# Substitution by substitution: a minibinder for an editing domain

The target is a bacterial threonyl-tRNA synthetase editing domain-containing protein.

Target sequence: MRLLIWHVEKFVCKITERGRSPIVEEFDDPVTAVENALLLLVSVEKADEADPAGVVRKAVDEIAAHAAQLKVDTVVVHPFAHLFGELSRPRTAVKVLDAVAEGLRAHGLTAIRTPFGWFNELEIKAKGHPLSRLARIITSDQA

Starting minibinder: SNYENWSEEELQEEIERLAREIEENKEELARQTGFSEAELFAIGVFAEMFAREASVEELREILRALERVAQ

Folding the sequences together gives this model.
């Protein structure tokens, strides 16, 4: 799993067009907007298919610890295929993204998962402190 | 481009150059590629941060991906 974690002052995601994935999720509201949140740009990798639960546990533990350190209560799990990894199957990616959001909710966080398979207009106002941006590659012990 | 004969230093320098080129041209590249300017920024940030820890083969993969974005 490849992960970019941004502490944002503002994040707005507006769904625009259907993507090229064989899986394109339905949505009720095309707009997601949050303030003072952790934005998680997530690529689910082919290697994650060997132990999805192990990768999810490691990701949730690290994200929850970072959220607690920054005293941030809201996280956005955003599918983002463009972190240079070899991608998992789309069905696995959706399951892993849902499991990450579920695990973060179990830590008492408000986790919002944006719909998979769409092009988006994004507005990002990142905070400018030393812990506001982190890049991570998470692997299971099985991968 | 063929990066097979590039040194690690040459690959890292080219990643930095392409990331700057993407940022400098992000408005035009957004129209051409269908990425948002925020997505192009995120691509550049991750490429530069990951390049510090990447293997030579991973550096080549990043460069091939950045070239597709910066066309």
């Amino acid at each position: 799993m490849r992960l970019l974690i941004w502490h944002v002052e503002k994040f707005v995601c507006k769904i625009t067009e259907r993507g090229r994935s064989p899986i394109v999720e339905e949505f009720d509201d095309p707009v997601t907007a949050v303030e003072n949140a952790l934005l998680l740009l997530v690529s689910v990798e082919k290697a994650d298919e060997a132990d999805p639960a192990g990768v999810v546990r490691k990701a949730v533990d690290e994200i929850a610890a970072h959220a607690a350190q920054l005293k941030v209560d809201t996280v956005v799990v955003h599918p983002f295929a463009h972190l240079f990894g070899e991608l998992s199957r789309p069905r696995t990616a959706v399951k892993v993204l849902d499991a990450v959001a579920e695990g973060l909710r179990a830590h008492g966080l408000t986790a919002i998962r944006t719909p998979f398979g769409w092009f988006n207009e994004l507005e990002i106002k990142a905070k400018g402190h030393p812990l506001s941006r982190l890049a991570r590659i998470i692997t299971s012990d099985q991968a | 481009s063929n990066y097979e004969n590039w040194s690690e230093e040459e690959l890292q320098e080219e990643i930095e150059r392409l990331a700057r080129e993407i940022e400098e041209n992000k408005e035009e590249l957004a129209r051409q590629t269908g990425f948002s300017e925020a997505e192009l920024f995120a691509i550049g940030v991750f490429a530069e941060m990951f390049a510090r820890e990447a293997s030579v083969e991973e550096l080549r993969e990043i460069l091939r991906a950045l070239e597709r974005v910066a066309q």

Every structure and binding outcome here is a computational prediction, and none comes from an assay.

## 1. A38Q, M49Q and E58I

Problem: What happens when the starting binder, our first parent, takes A38Q and M49Q in helix 2 and E58I in helix 3?

Solution: The trio is predicted to weaken binding, so the parent stays. In the parent, A38 rests against the target's L122 and I124, M49 meets its L134 and A135, and E58 has no consistent partner. Glutamine may be too long and polar for the hydrophobic spot at 38, but the new design cannot be placed reliably on the target, so the cause remains open.

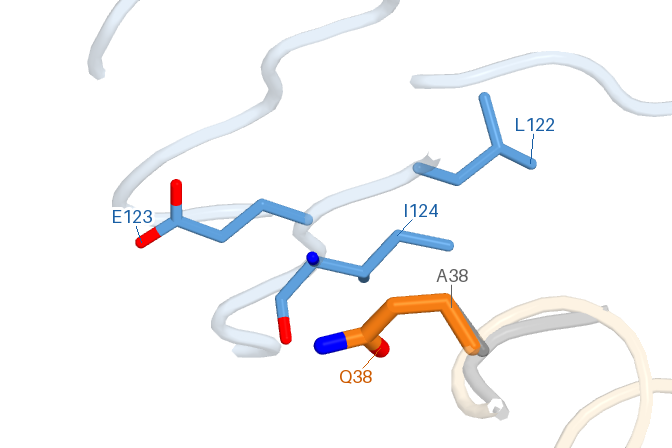
A38Q overlaid on the parent's pose, with the old side chain in gray, the new one in orange and target residues L122, E123 and I124 in blue. Throughout, dashed lines are the polar contacts of just the one model drawn; the discussion ignores those that don't recur across predictions.

## 2. E39L and I62V

Problem: How does the binder respond to E39L in helix 2 with I62V in helix 3?

Solution: Binding is predicted to weaken, and neither substitution is kept. The parent's E39 lies against target residues F80 and L122, while its I62 only grazes the target's F84. Leucine looks like a natural match for such greasy neighbors, yet this design has no trustworthy bound structure, leaving no new contacts to explain the result.

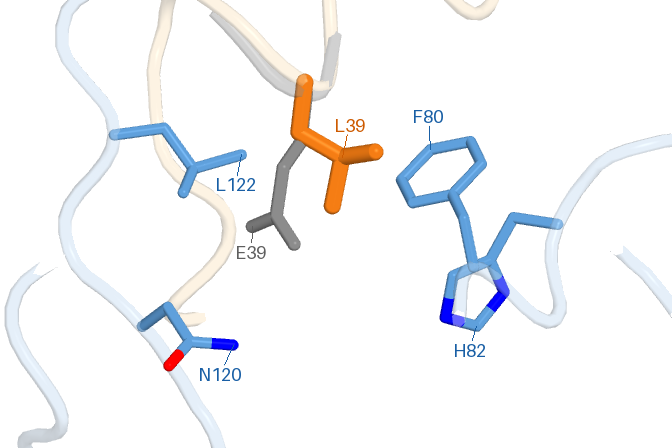
E39L overlaid on the parent's pose, near target residues F80, H82 and L122.

## 3. A42Y and A65L

Problem: What comes of enlarging two binder alanines, with A42Y in helix 2 and A65L in helix 3?

Solution: The pair is predicted to weaken binding and is dropped. In the parent, A42 sits against the target's W6 and F80, and A65 against its F84. Alanine lets a helix approach aromatic rings closely, so larger side chains may hold the surfaces apart, though the design's placement is too uncertain to show this.

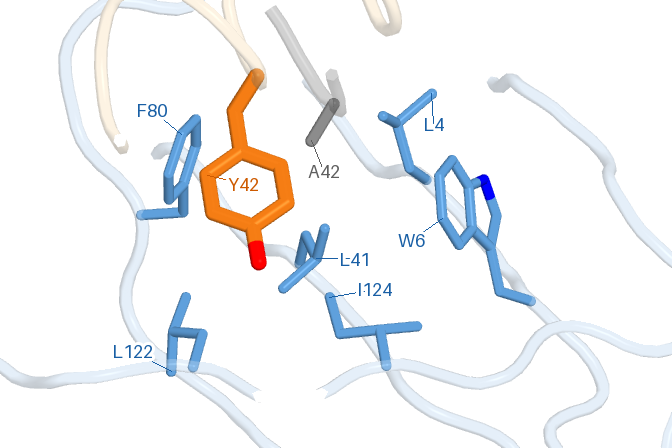
A42Y among target residues including W6, L41 and F80.

## 4. E39H and I43Y

Problem: What do two new rings in binder helix 2, E39H and I43Y, do?

Solution: They are predicted to weaken binding, leaving the parent in place. Its I43 nestles among F80, H82 and F84 of a target loop, and its E39 touches the target's F80 and L122. Rings can stack with rings, but these may crowd a loop that isoleucine already fits. No dependable pose emerges to check that idea.

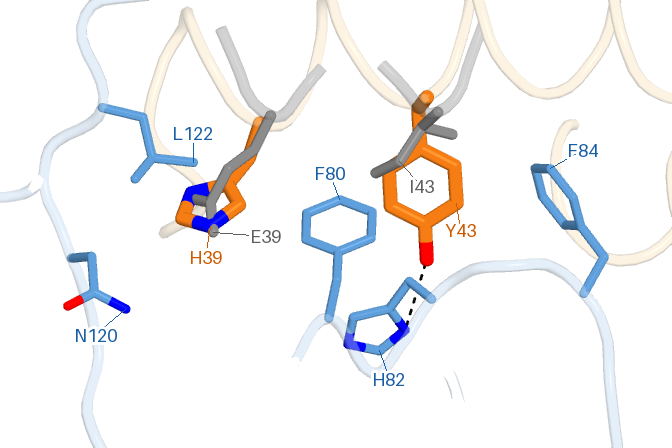
I43Y and E39H beside target residues F80, H82, F84 and L122.

## 5. F35M and A42D

Problem: How does the binder fare with F35M in the loop before helix 2 and A42D in the helix itself?

Solution: This design is predicted to weaken binding and is set aside. The parent's F35 leans on the target's H82, and its A42 faces the target's W6 and F80. Burying a charged aspartate between aromatic rings is likely to be costly. With two substitutions and no reliable pose, however, the blame cannot be assigned.

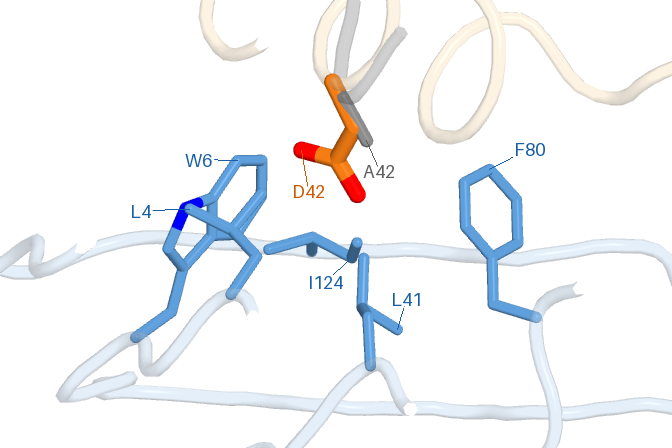
A42D overlaid on the parent's pose, with target residues including W6, L41 and F80.

## 6. F46W, M49Q and E53Q

Problem: What follows from F46W and M49Q in binder helix 2, plus E53Q in the loop after it?

Solution: Together they are predicted to strengthen binding greatly, and this design becomes the parent. Binder F46 touches the target's R2, L83, F84 and A135. W46 keeps those partners, adds the target's L4 and I137, and hydrogen bonds to the backbone of its L3. Tryptophan offers both a broader ring and an NH donor that phenylalanine lacks.

At binder position 49, glutamine trades the target's L134 and A135 for R133. Binder Q53 hydrogen bonds to the target's R136, where E53 had no lasting contact. Elsewhere, the binder's V45 gains the target's R133, and its F50 gains A135 and R136, while its A38, E39 and A47 lose the target's I124, L122 and F84, respectively. The added packing and hydrogen bonds plausibly outweigh those losses, but the credit belongs to the set.

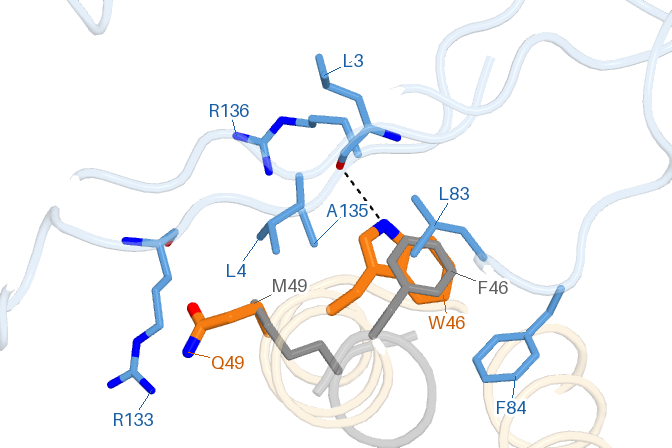
F46W and M49Q with target residues including L3, L4, F84, R133 and A135.

## 7. Q12K and F50M

Problem: Where do Q12K in binder helix 1 and F50M in helix 2 take this parent?

Solution: Binding is predicted to strengthen by a wide margin, and both substitutions carry forward. Binder position 12 has no regular target partner before or after, and M50 meets the same target residues as F50: A135, R136 and I137. The contacts therefore do not explain the gain. Flexible methionine may settle against this strand better than a rigid ring, but its effect cannot be separated from that of Q12K.

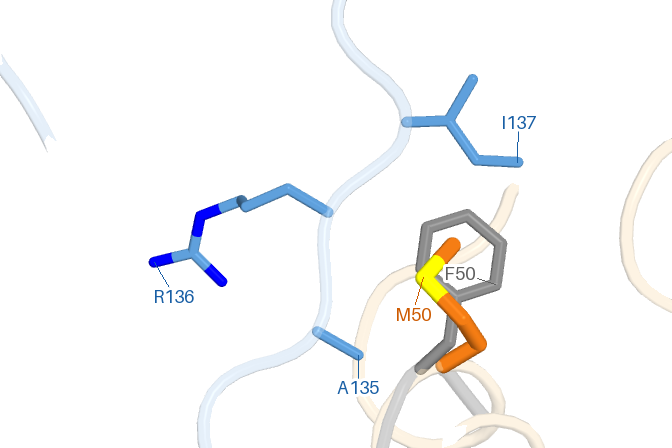
F50M beside target residues A135, R136 and I137.

## 8. A42L and E61Q

Problem: What is the effect of A42L in binder helix 2 combined with E61Q in helix 3?

Solution: The combination is predicted to weaken binding sharply, so the parent stands. Binder L42 keeps alanine's target partners, W6 and F80, and also reaches L41 and I124. Yet the binder's A38 loses the target's L122, and its V45 loses R133, as though leucine were propping the helix up. Meanwhile, the salt bridge from binder E61 to the target's R2 fades to a glancing touch with neutral Q61. Either substitution could be responsible.

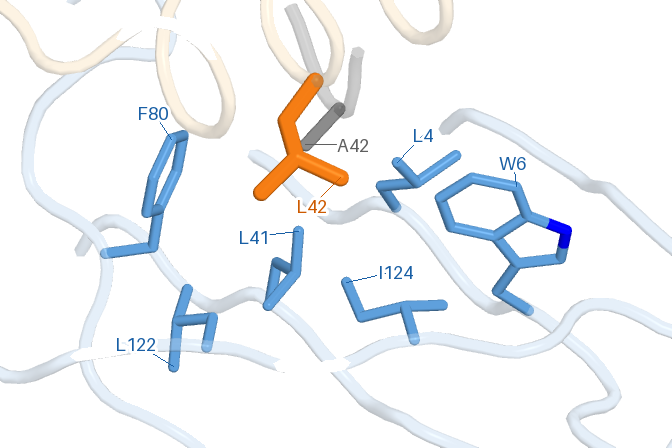
A42L among target residues including W6, L41, F80 and I124.

## 9. W46F and M50I

Problem: What if binder helix 2 returns to phenylalanine with W46F and also takes M50I?

Solution: Binding is predicted to weaken greatly, and the parent keeps W46 and M50. Binder F46 gives up the target's L4 and I137 and the hydrogen bond to its L3 backbone, whereas I50 retains methionine's partners. The binder also loses Q53's hydrogen bond to target R136, E61's salt bridge to target R2 and V69's contact with target F84, although its A47 regains F84. This fits an anchoring role for tryptophan, but branched isoleucine may contribute to the loss.

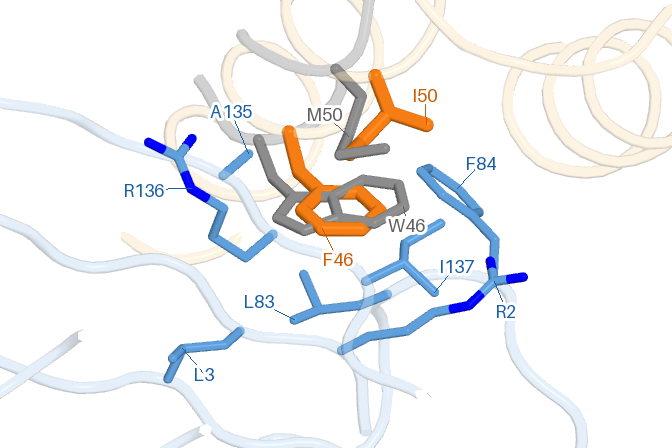
W46F and M50I with target residues including R2, L3, F84, R136 and I137.

## 10. F35S and Q53D

Problem: How do F35S and Q53D, in the binder loops flanking helix 2, play out?

Solution: They are predicted to weaken binding substantially and are discarded. Small S35 no longer holds the target's H82 as F35 does. Binder Q53 hydrogen bonds to the target's R136 and A135 backbone, while D53 makes no stable contact. Aspartate might seem suited to a nearby arginine, but it is shorter than glutamine and lacks the amide donor. Both ends of the helix lose contacts, and either loss may matter.

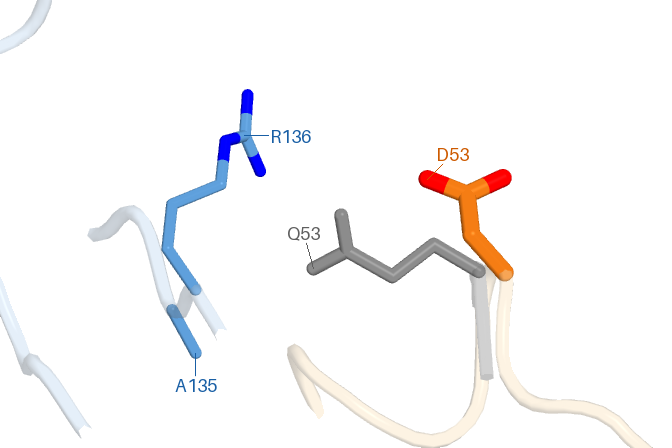
Q53D near target residues A135 and R136.

## 11. I43R and M50K

Problem: What do two positive charges in binder helix 2, I43R and M50K, bring?

Solution: The pair is predicted to weaken binding severely, and the parent is unchanged. Its I43 lies among the target's F80, H82 and F84, and its M50 along the target's A135 to I137. The new design finds no convincing bound position, perhaps because charged groups would have to shed water to occupy these sites.

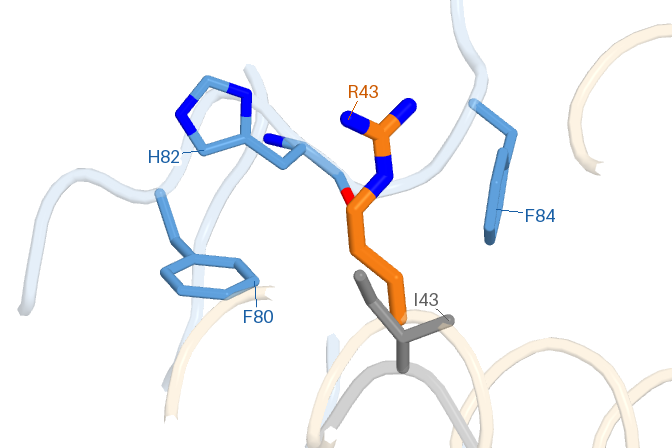
I43R beside target residues F80, H82 and F84.

## 12. F41Y and A42P

Problem: What happens with the adjacent substitutions F41Y and A42P in binder helix 2?

Solution: Binding is predicted to weaken greatly, so neither is kept. Binder Y41 retains the target's W6 and adds I124, while P42 retains the target's W6 and F80 and adds L41. The binder's E39 also gains packing and a hydrogen bond with target H82. These gains do not explain the outcome. Proline lacks the backbone NH that a helix relies on, so strain within the binder is one possibility.

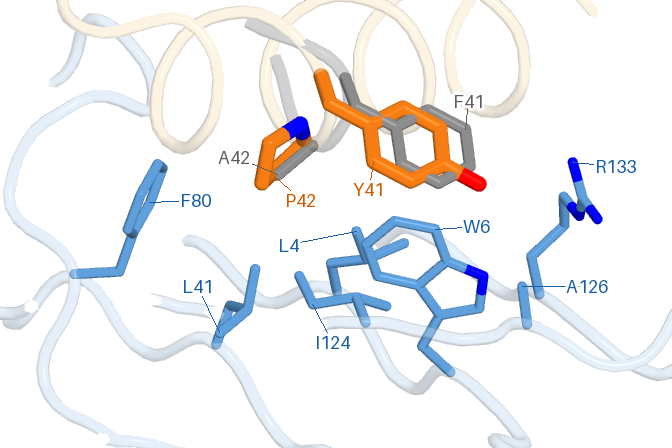
A42P and F41Y with target residues including W6, L41, F80 and I124.

## 13. F41L and A65V

Problem: How do two hydrophobic swaps, F41L in binder helix 2 and A65V in helix 3, compare with the parent?

Solution: They are predicted to weaken binding, and the parent remains. Binder position 41 still touches the target's W6, and position 65 its F84, but binder A42 loses contact with W6. Leucine may cover that ring less well than phenylalanine, or the bulkier valine may shift the fit.

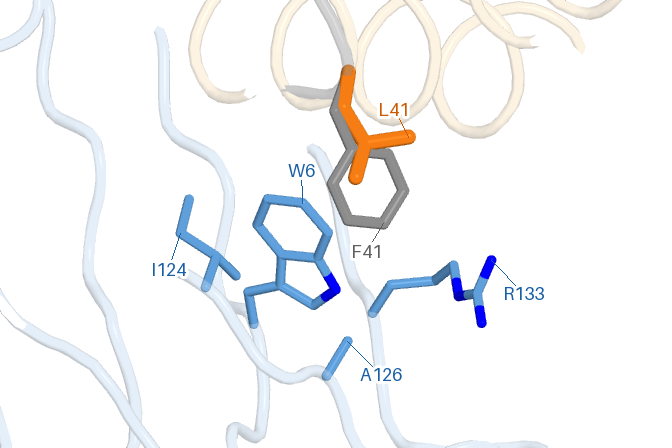
F41L near target residues W6, I124, A126 and R133.

## 14. K26R and E58H

Problem: What results from K26R in binder helix 1 and E58H in helix 3?

Solution: This design is predicted to strengthen binding and takes over as the parent. Binder position 26 has no persistent target contact with either side chain. Where binder E58 only brushes the target's I137, H58 rests against it, and binder E39 gains contact with target H82. A largely neutral ring plausibly suits isoleucine better than a carboxylate does, though a contribution from K26R cannot be excluded.

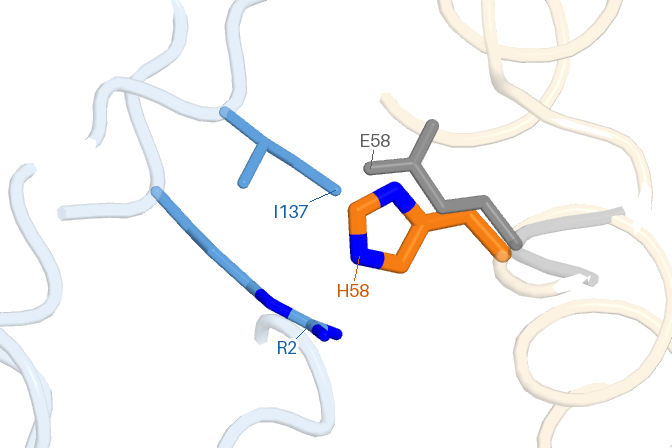
E58H with target residues R2 and I137.

## 15. F35Y and I43R

Problem: What does I43R in binder helix 2 do when paired with F35Y in the preceding loop?

Solution: The two are predicted to weaken binding sharply and are not carried forward. Binder Y35 meets the target's H82 just as F35 does. Binder R43 keeps the target's H82 and F84 and hydrogen bonds to the H82 backbone, but it loses F80, and binder V69 slips off target F84. Both designs containing I43R fare much worse, suggesting that a hydrogen bond does not repay the loss of isoleucine's nonpolar fit.

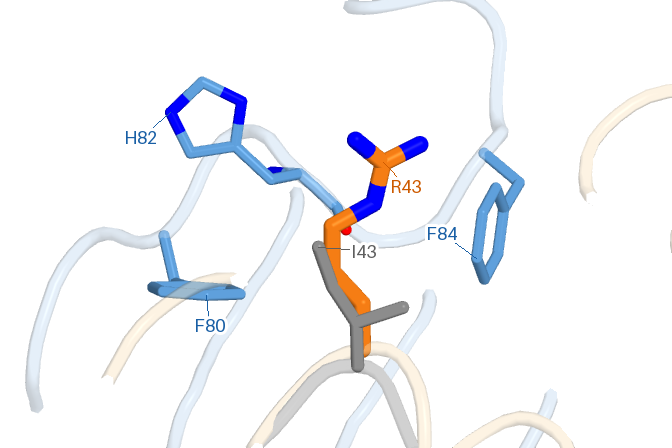
I43R among target residues F80, H82 and F84.

## 16. M50W, Q53W and H58V

Problem: How does the binder handle M50W in helix 2, Q53W in the next loop and H58V in helix 3?

Solution: Binding is predicted to weaken greatly, so the parent holds. In it, all three positions engage one target strand: M50 lies along A135 to I137, Q53 hydrogen bonds to A135 and R136, and H58 touches I137. Two tryptophans may overfill this region while removing glutamine's hydrogen bonds, but no credible pose is available to confirm it.

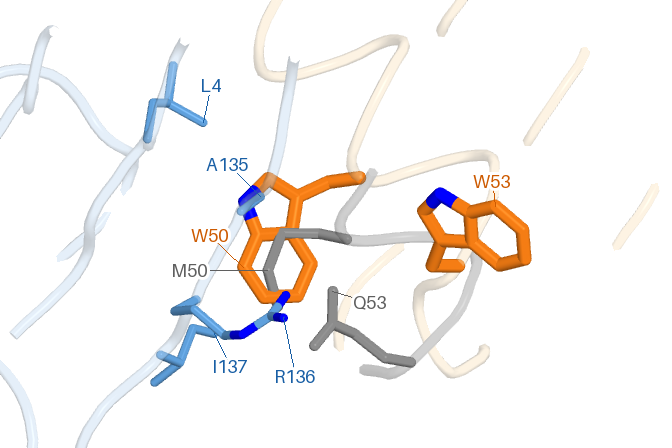
M50W and Q53W with target residues L4, A135, R136 and I137.

## What this target wants from a binder

The best design overall is design 14, which carries Q12K, K26R, F46W, M49Q, F50M, E53Q and E58H. Together they are predicted to strengthen binding greatly over the start, with a confidently modelled interface.

Final minibinder: SNYENWSEEELKEEIERLAREIEENREELARQTGFSEAELFAIGVWAEQMARQASVEHLREILRALERVAQ

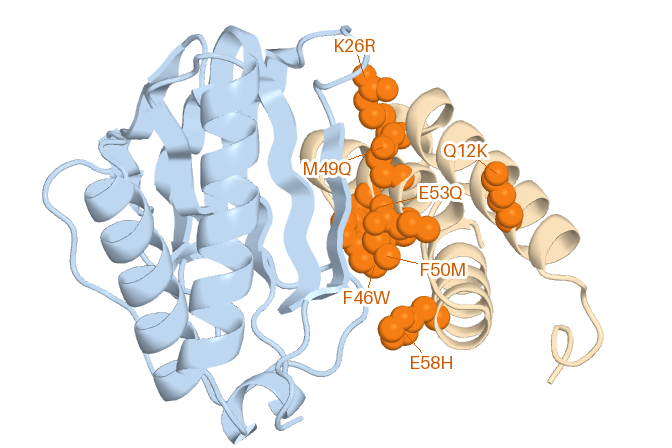
The whole final complex, with the target in pale blue, the binder in pale orange and the side chains that differ from the start as orange spheres.

Binder helix 2 carries most of the interface. Because substitutions always come in groups here, preferences at single positions are inferences. The predictions favor tryptophan at 46, where it packs broadly and hydrogen bonds to the target's L3 backbone. Along the target strand from R133 to I137, they favor glutamine at 49, flexible methionine at 50, hydrogen-bonding glutamine at 53 and histidine at 58.

Facing the target's W6, F80, H82 and F84, the predictions favor keeping the binder's aromatic F35 and F41, nonpolar I43, and small A42 and A65. They also favor retaining binder E39 beside the target's F80 and H82, and acidic E61 opposite its R2. They argue against bulk, charge or proline at 42, positive charge at 43 and 50, and aspartate or tryptophan at 53. Extra contacts alone are a poor guide, since the designs with leucine or proline at 42 reach new target residues and are still predicted to bind far more weakly.